How does a binder grip an acidic patch whose carboxylates are already well served by water? The site considered here, on an HTH ArsR-type domain-containing protein from Spirochaetales, mixed such groups with exposed backbone and aromatic rings.

The target sequence: MEIDFAKGSLILKAIADPTRICIVHILSCDEMCVCDLQEYFKLTQPTLSHHLGQLKAVGVVTSRREGKWMYYSINRDVVKFLTGFLDSVFLPGSECLCRTLETFGTGKETSC

The starting nanobody: EVQLVESGGGLVQAGGSLRLSCVASGIDIGEGSKAWYRQPPGNERDWVATINRVSPHYADSVKGRFTVSRDNAKNTLYLQMNSLEPEDTATYYCWDQRNDIWGQGTLVTVSS

Predicted starting complex, target first:
């Protein structure tokens, strides 16, 4: 299986922010609307909504509407992808790019 | 095995009150978001109320009349329904967001 560096990088970039990774952590416990999240942050609703939009754009969170309330929750499929991605990046294995150079001598089969 | 079992439905006159119960097995009622939905005869399932660890939220049609709560010791979610109207006639379902599990429902009939 190939490592999807582009997808993994986009997800990591989205959560590589102290506020956004804390939002992800809180949402791992419960789904919450923006007003619920305000109980944990000294941020305005527009600022929190902006952060949630960034997380939703890469699929880390999903949303559902009930009446006038928009609830956010963690996307567990993306979390599973990310943990597997990190294992693949750091774990030595037969599909490591370094082994491509040993097999072909030039290393031109695949690249980052 | 995760199960949700609703009870407390029945026939009640308009203006009356009824308390629904949803007993959970295999999950902790106090963890994650829980909700009540209802399906009026011949209609789609409508959202009623949601409870998480921060605050409950209600559909406009029931706000002020219905109260959602949970009792962790009994592992039970409640819906207190006051000032019932014939339009509240429906099968009421509890839902666990984390596992996407529904109860089988309990019928509430409000007569005029």
């Amino acid at each position: 299986m190939e490592i999807d560096f582009a997808k993994g990088s986009l997800i990591l970039k989205a959560i590589a922010d102290p506020t956004r990774i804390c939002i992800v952590h809180i949402l791992s416990c419960d789904e919450m609307c923006v007003c619920d999240l305000q109980e944990y942050f000294k941020l305005t609703q527009p600022t929190l909504s902006h952060h949630l939009g960034q997380l939703k754009a890469v699929g880390v969170v999903t949303s559902r509407r009930e009446g006038k309330w928009m609830y956010y929750s963690i996307n567990r499929d993306v979390v599973k992808f990310l943990t597997g991605f990190l294992d693949s990046v750091f774990l030595p294995g037969s599909e490591c790019l370094c082994r491509t150079l040993e097999t072909f001598g030039t290393g031109k089969e695949t690249s980052c | 095995e995760v199960q949700l079992v609703e009870s407390g439905g029945g026939l009640v006159q308009a203006g009356g009150s009824l308390r629904l119960s949803c007993v959970a097995s295999g999950i902790d009622i106090g963890e994650g978001s829980k909700a009540w939905y209802r399906q009026p005869p011949g209609n789609e399932r409508d959202w009623v109320a949601t409870i998480n660890r921060v605050s409950p939220h209600y559909a406009d049609s029931v706000k002020g009349r219905f109260t959602v709560s949970r009792d962790n010791a009994k592992n039970t979610l409640y819906l207190q329904m006051n000032s019932l109207e014939p339009e509240d006639t429906a099968t009421y379902y509890c839902w666990d967001q984390r596992n996407d599990i529904w109860g089988q429902g309990t019928l509430v009939t409000v007569s005029s």

Every structure and outcome here came from computation, and none was confirmed by experiment. Residues are numbered sequentially along each chain, not by an antibody scheme. Each step began from the best design so far, the incumbent.

## Step 1: Ser33→Thr

The binder bearing Ser33→Thr in CDR1 was predicted to engage the target about as tightly as the incumbent. Threonine still lay against the target's Glu31, but traded a hydrogen bond to it for one from its own backbone to Asp30, apparently an even exchange. Serine stayed.

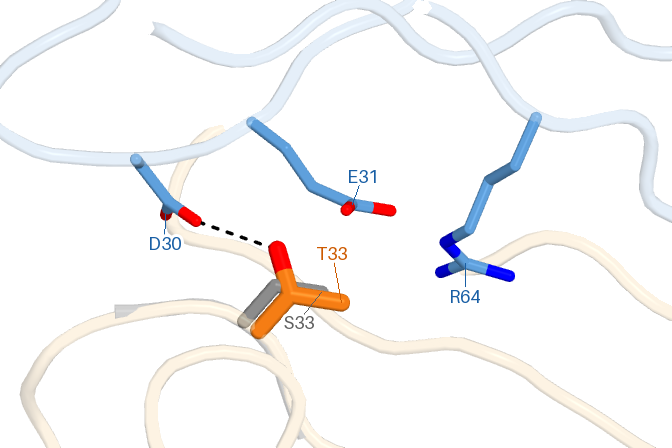
Ser33→Thr near Asp30, Glu31 and Arg64, with the old side chain gray, the new one orange and target residues blue. Here and below, any dashes link polar atoms that lie close in one sampled model; the text goes by what most predictions agree on, which may be fewer bonds.

## Step 2: Asn52→Glu

The computed call for Asn52→Glu in CDR2 was a large loss. Asparagine had hydrogen-bonded to the target's Asp36 and Glu31 backbone. The variant could not be placed reliably, but swapping a donor for a negative charge among acids plausibly caused repulsion.

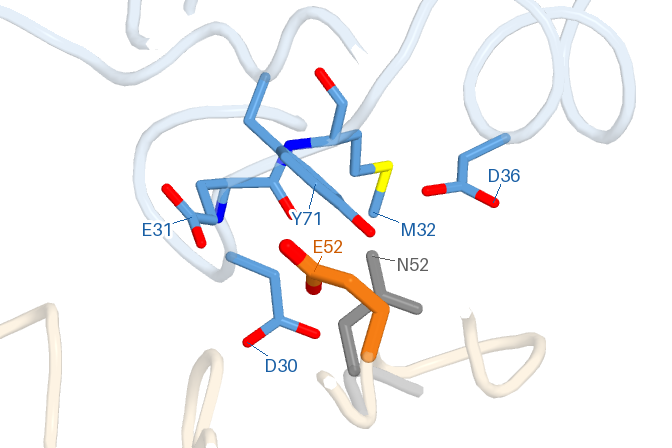
Asn52→Glu, overlaid on the earlier pose, near target Asp30, Glu31 and Asp36.

## Step 3: His57→Arg + Arg98→Ile

Think of His57→Arg + Arg98→Ile as a predicted upgrade to binding. In CDR2, histidine had touched the target's Trp69 and Tyr71; arginine kept Trp69 and formed a salt bridge with Asp36. In CDR3, Ile98 gave up a hydrogen bond to the target's Cys29 backbone and found no steady partner, while binder Tyr37 and Thr50 also lost contacts. The salt bridge may have outweighed these losses, though neither substitution was tested alone. Both were carried forward.

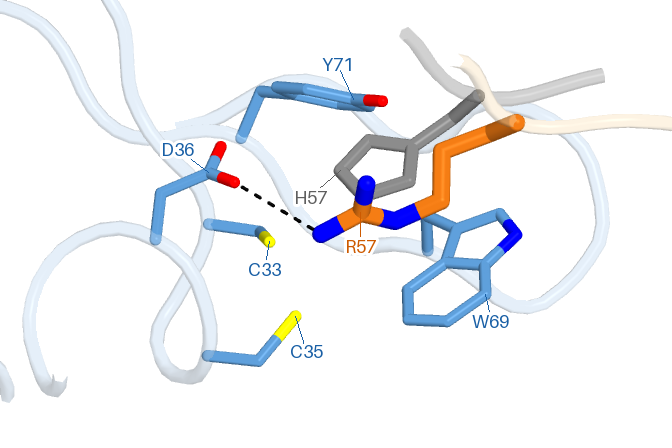
His57→Arg near target Asp36, Trp69 and Tyr71.

## Step 4: Val54→Glu + Arg57→Val

Val54→Glu + Arg57→Val seemed to hurt modelled binding badly, and no trustworthy pose emerged. Both old residues had contacted the target's Asp36, so the pair probably set an acid beside that carboxylate while removing its positive partner.

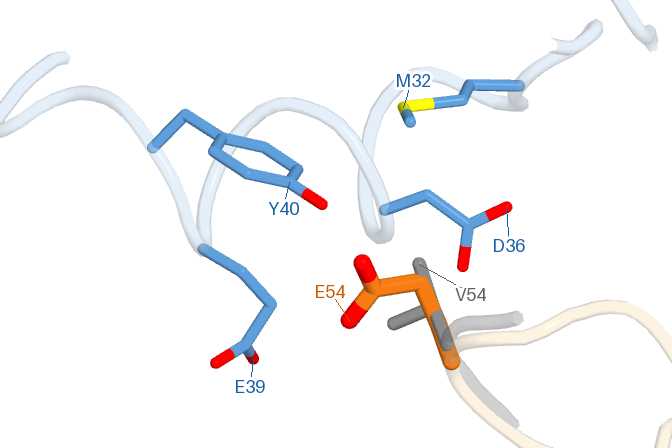
Val54→Glu, overlaid on the earlier pose, near target Asp36, Glu39 and Tyr40.

## Step 5: Gln97→Tyr

With Gln97→Tyr in CDR3, the design ranked above the incumbent as a predicted binder. Glutamine had rested only on the target's Glu31. Tyrosine lay against Leu27, Cys29, Asp30, Glu31 and Ser73, and hydrogen-bonded to the backbones of Leu27 and Ile74. A broad ring with a polar tip apparently suited this surface.

CDR1 contacts shifted too: Gly32 lost its bond to the target's Asp30, and Ser33 exchanged some Glu31 contacts for hydrogen bonds with Cys29 and Asp30. This became the incumbent.

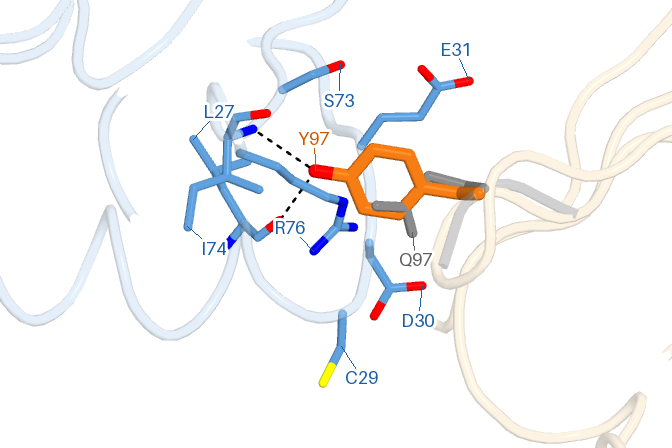
Gln97→Tyr, with the old binder overlaid on the new pose, near target Leu27, Glu31, Ser73 and Ile74.

## Step 6: Ser33→Val + Arg57→Ile

With Ser33→Val + Arg57→Ile applied, expected binding was greatly reduced, and the pose was uncertain. Hydrocarbon side chains could supply neither serine's hydroxyl bond to the target's Asp30 nor arginine's salt bridge to Asp36, and either loss may have mattered.

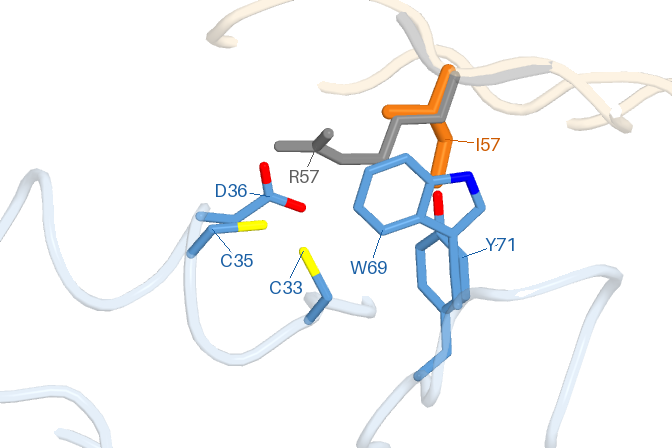
Arg57→Ile, overlaid on the earlier pose, near target Cys33, Asp36 and Trp69.

## Step 7: Val54→Ile

The binder bearing Val54→Ile was predicted to hold on about as tightly as the incumbent. The larger side chain met the same target residues, Asp36, Glu39 and Tyr40. Elsewhere, the backbone of binder Tyr97 gained a bond to target Arg76, while binder Arg57 lost touch with target Cys33. The incumbent stood.

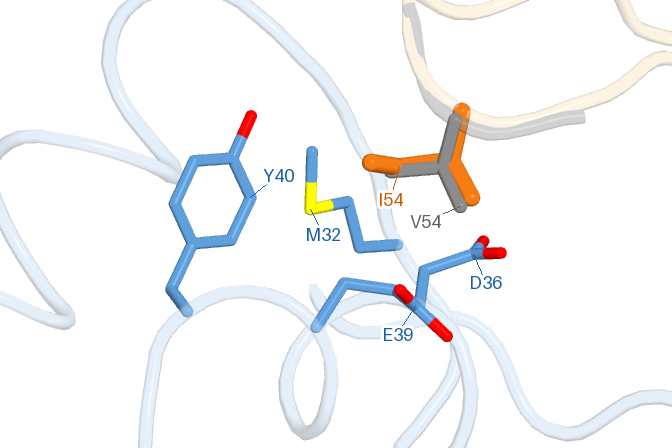
Val54→Ile near target Asp36, Glu39 and Tyr40.

## Step 8: Arg53→Lys + Val54→Ile

The computed call for Arg53→Lys + Val54→Ile was essentially no change. Arg53, in CDR2, had formed a salt bridge with the target's Asp30, which lysine only grazed; Ile54 behaved as before. That bridge thus looked dispensable, at least with a positive charge still nearby. Neither substitution was kept.

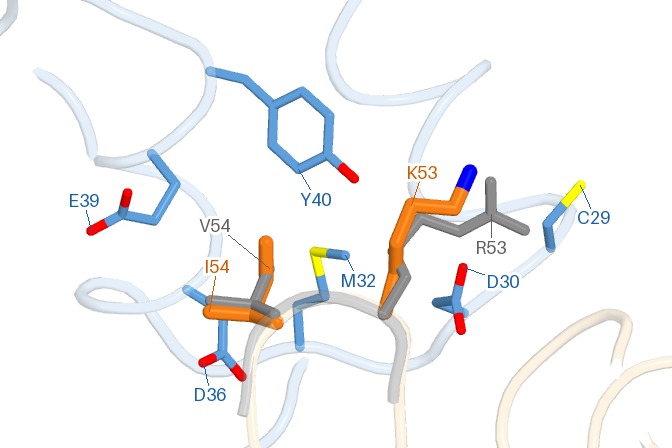
Arg53→Lys + Val54→Ile near target Asp30, Asp36, Glu39 and Tyr40.

## Step 9: Asn52→Tyr + Arg57→Val

Asn52→Tyr + Arg57→Val amounted to a severe predicted downgrade, with no dependable pose. The pair removed two polar partners of the target's Asp36, and tyrosine may also have been too bulky for asparagine's place.

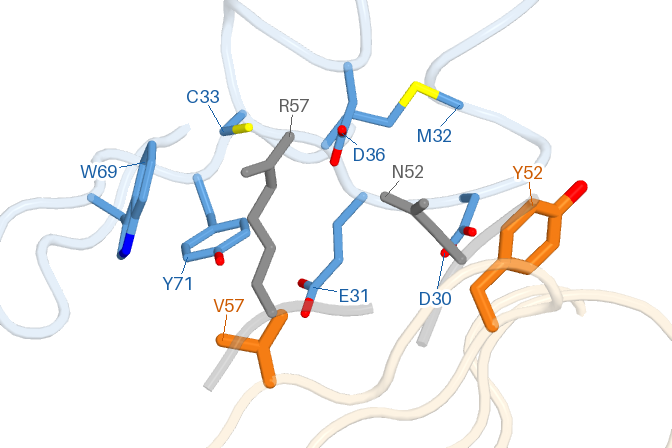
Asn52→Tyr + Arg57→Val near target Glu31, Asp36 and Trp69.

## Step 10: Val54→Ile + Pro56→Ile

Val54→Ile + Pro56→Ile seemed to help modelled binding. Position 54 kept its neighbours, and position 56 had no steady target contact before or after. However, binder Ser55 regained a hydrogen bond to target Asp36, while framework Tyr37 lost its packing against target Glu66.

Because Val54→Ile alone had been neutral, the gain pointed to Pro56→Ile, at least in this pairing. Removing proline's backbone constraint perhaps let CDR2 settle more favorably. Both substitutions entered the incumbent.

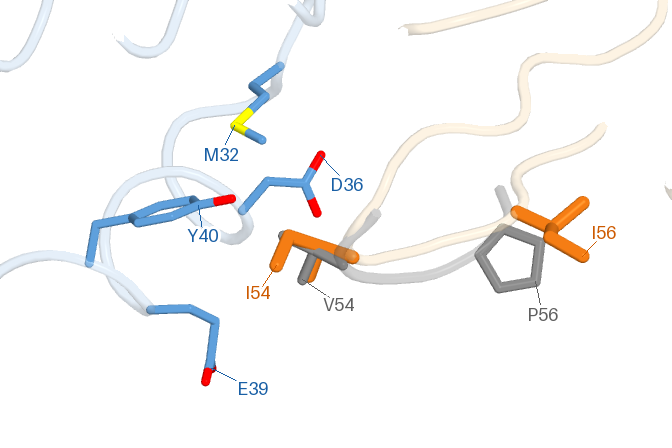
Val54→Ile + Pro56→Ile with target Asp36, Glu39 and Tyr40.

## Step 11: Arg53→Tyr

With Arg53→Tyr, the design ranked below the incumbent in predicted binding. The salt bridge and backbone hydrogen bond to the target's Asp30 gave way to glancing contact. Since lysine had been tolerated without the bridge, lost charge or the ring's shape was the likelier cause.

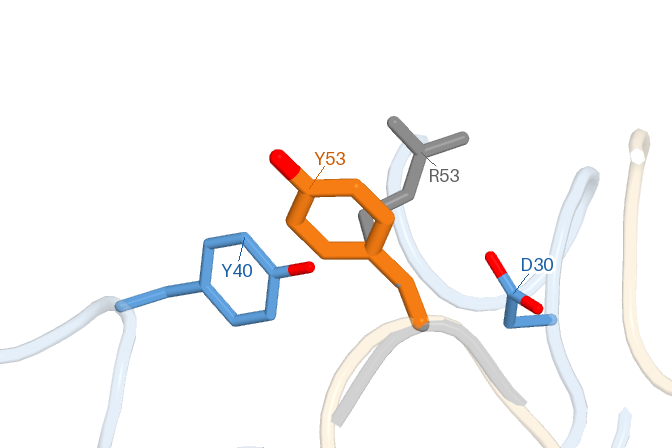
Arg53→Tyr near target Asp30 and Tyr40.

## Step 12: Gly32→Arg + Ile54→Phe

With Gly32→Arg + Ile54→Phe applied, expected binding fell steeply. Gly32 had only brushed the target's Cys29 and Asp30, while Ile54 had leaned on the helix bearing Asp36. Either larger residue might have crowded the interface, but without a reliable pose the cause stayed open.

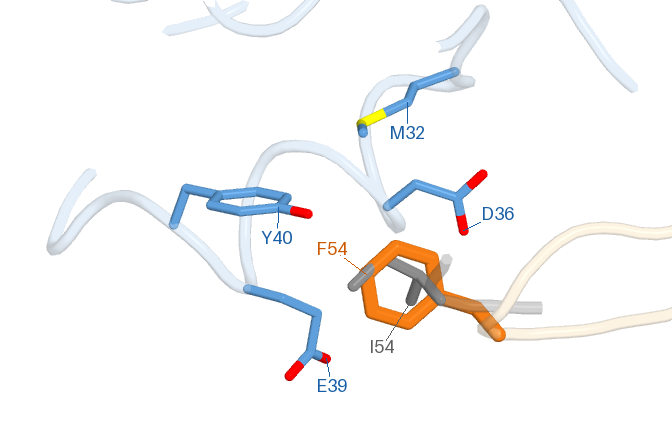
Ile54→Phe near target Asp36, Glu39 and Tyr40.

## Step 13: Asn52→Ser + Tyr97→His

The binder bearing Asn52→Ser + Tyr97→His was predicted to engage far less tightly than the incumbent, and its placement was unclear. Both replacements were polar but shorter, so serine may have fallen short of the target's Asp36, or histidine of the Leu27 and Ile74 backbones.

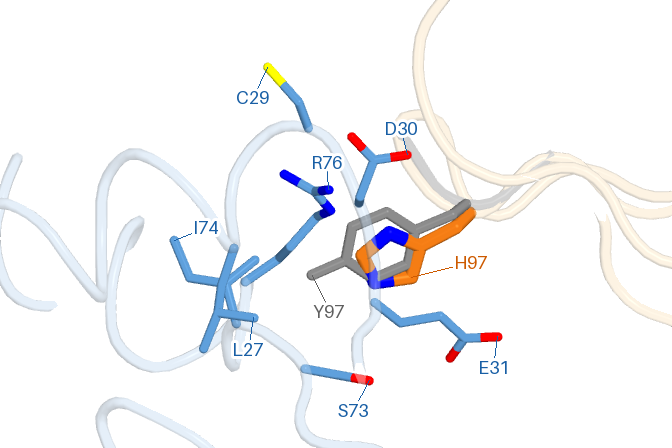
Tyr97→His, overlaid on the earlier pose, near target Leu27, Ser73 and Ile74.

## Step 14: Ser33→Asn + Ser55→Tyr

The computed call for Ser33→Asn + Ser55→Tyr was a heavy loss. Asn33 kept the backbone bonds but lost serine's side-chain bond to the target's Asp30. Tyr55 reached the target's Tyr71 and Glu31 backbone, yet merely rested on Asp36 where serine had hydrogen-bonded. Binder Tyr37, Trp47 and Thr50 each lost a contact with the target's strands, suggesting that added bulk had displaced that side of the interface.

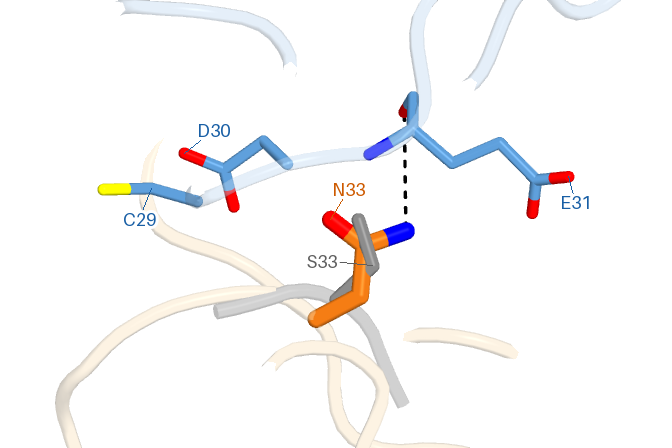
Ser33→Asn near target Cys29, Asp30 and Glu31.

## Step 15: Arg53→Tyr + Ile98→Pro

Think of Arg53→Tyr + Ile98→Pro as a major predicted downgrade. Tyr53 again let go of the target's Asp30. Ile98 had by now settled against target Cys29, with a backbone hydrogen bond to Arg76; proline only skimmed both, and binder Ser33 lost its backbone bond with Cys29. The drop exceeded that for Arg53→Tyr alone, so proline's rigid ring probably added harm.

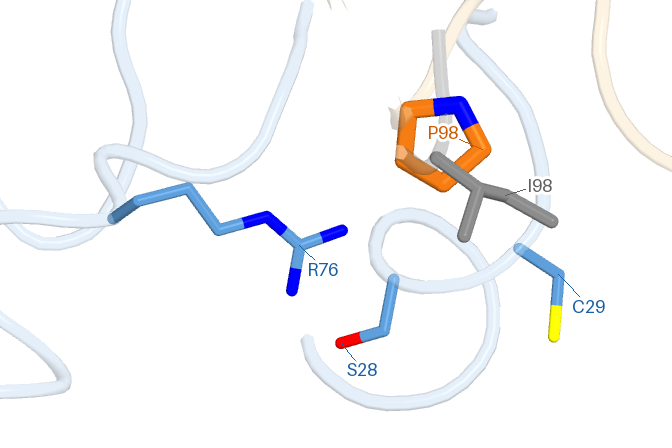
Ile98→Pro near target Ser28, Cys29 and Arg76.

## Step 16: Ile54→Pro + Tyr97→Pro

Ile54→Pro + Tyr97→Pro seemed to damage modelled binding severely, leaving no credible pose. Proline could not reproduce tyrosine's reach to the target's Leu27 and Ile74, and may have distorted both binder loops.

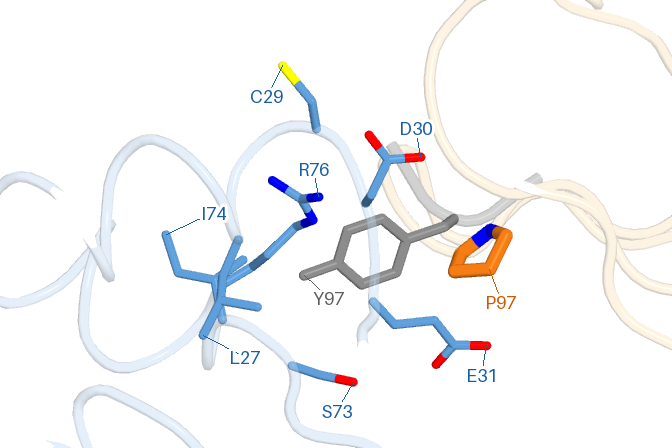
Tyr97→Pro, overlaid on the earlier pose, near target Leu27, Ile74 and Arg76.

## Step 17: Ile54→Tyr + Arg57→Phe

With Ile54→Tyr + Arg57→Phe, the design ranked far below the incumbent as a predicted binder and could not be positioned with confidence. Phenylalanine could not replace the salt bridge to the target's Asp36, and tyrosine may have crowded the helix where isoleucine had rested.

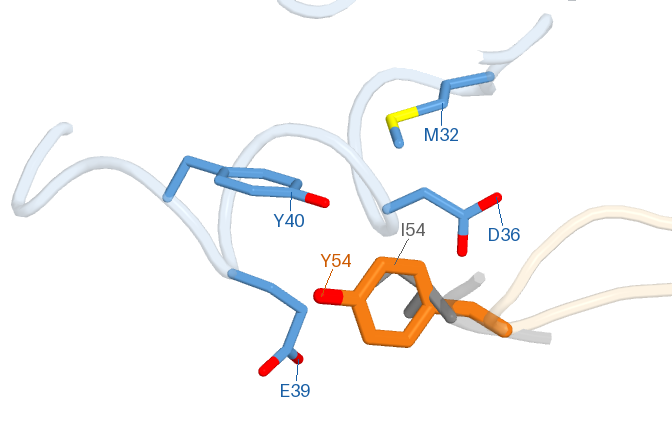
Ile54→Tyr near target Asp36, Glu39 and Tyr40.

## What the predictions favored

The best design came from step 10 and carried Val54→Ile + Pro56→Ile + His57→Arg + Gln97→Tyr + Arg98→Ile. Its predicted binding was far better than that of the start, with moderate confidence in the interface.

The final sequence: EVQLVESGGGLVQAGGSLRLSCVASGIDIGEGSKAWYRQPPGNERDWVATINRISIRYADSVKGRFTVSRDNAKNTLYLQMNSLEPEDTATYYCWDYINDIWGQGTLVTVSS

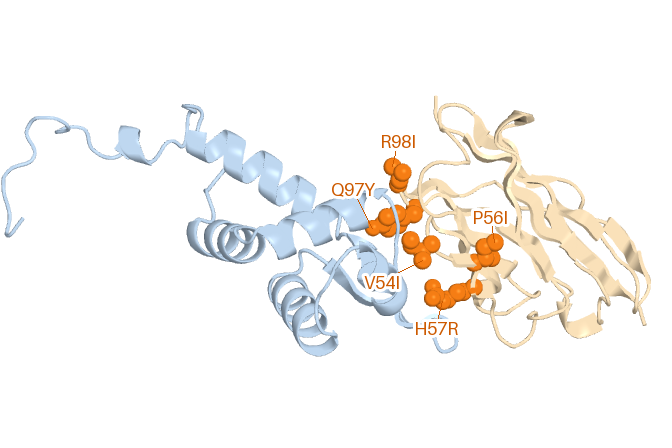
The final complex, target pale blue and binder pale orange, with side chains that differ from the start as orange spheres.

The predictions favored a binder that met the target's Asp30 and Asp36 with compact hydrogen-bond donors, Ser33, Asn52 and Ser55, and with positive charge: arginine at 57, and arginine or lysine at 53. Threonine was also tolerated at 33. They favored tyrosine at binder position 97, the only substitution to give a gain alone, along with valine or isoleucine at 54 and, beside Ile54, isoleucine over proline at 56. The unchanged Tyr37, Trp47 and Thr50 of the binder covered the target's strands.

They disfavored an acid at binder position 52, tyrosine at 53 and, apparently, proline at 98. Hydrophobic replacements for Arg57, and an acid, aromatic ring or proline at 54, also looked best avoided, although those were tested only in pairs.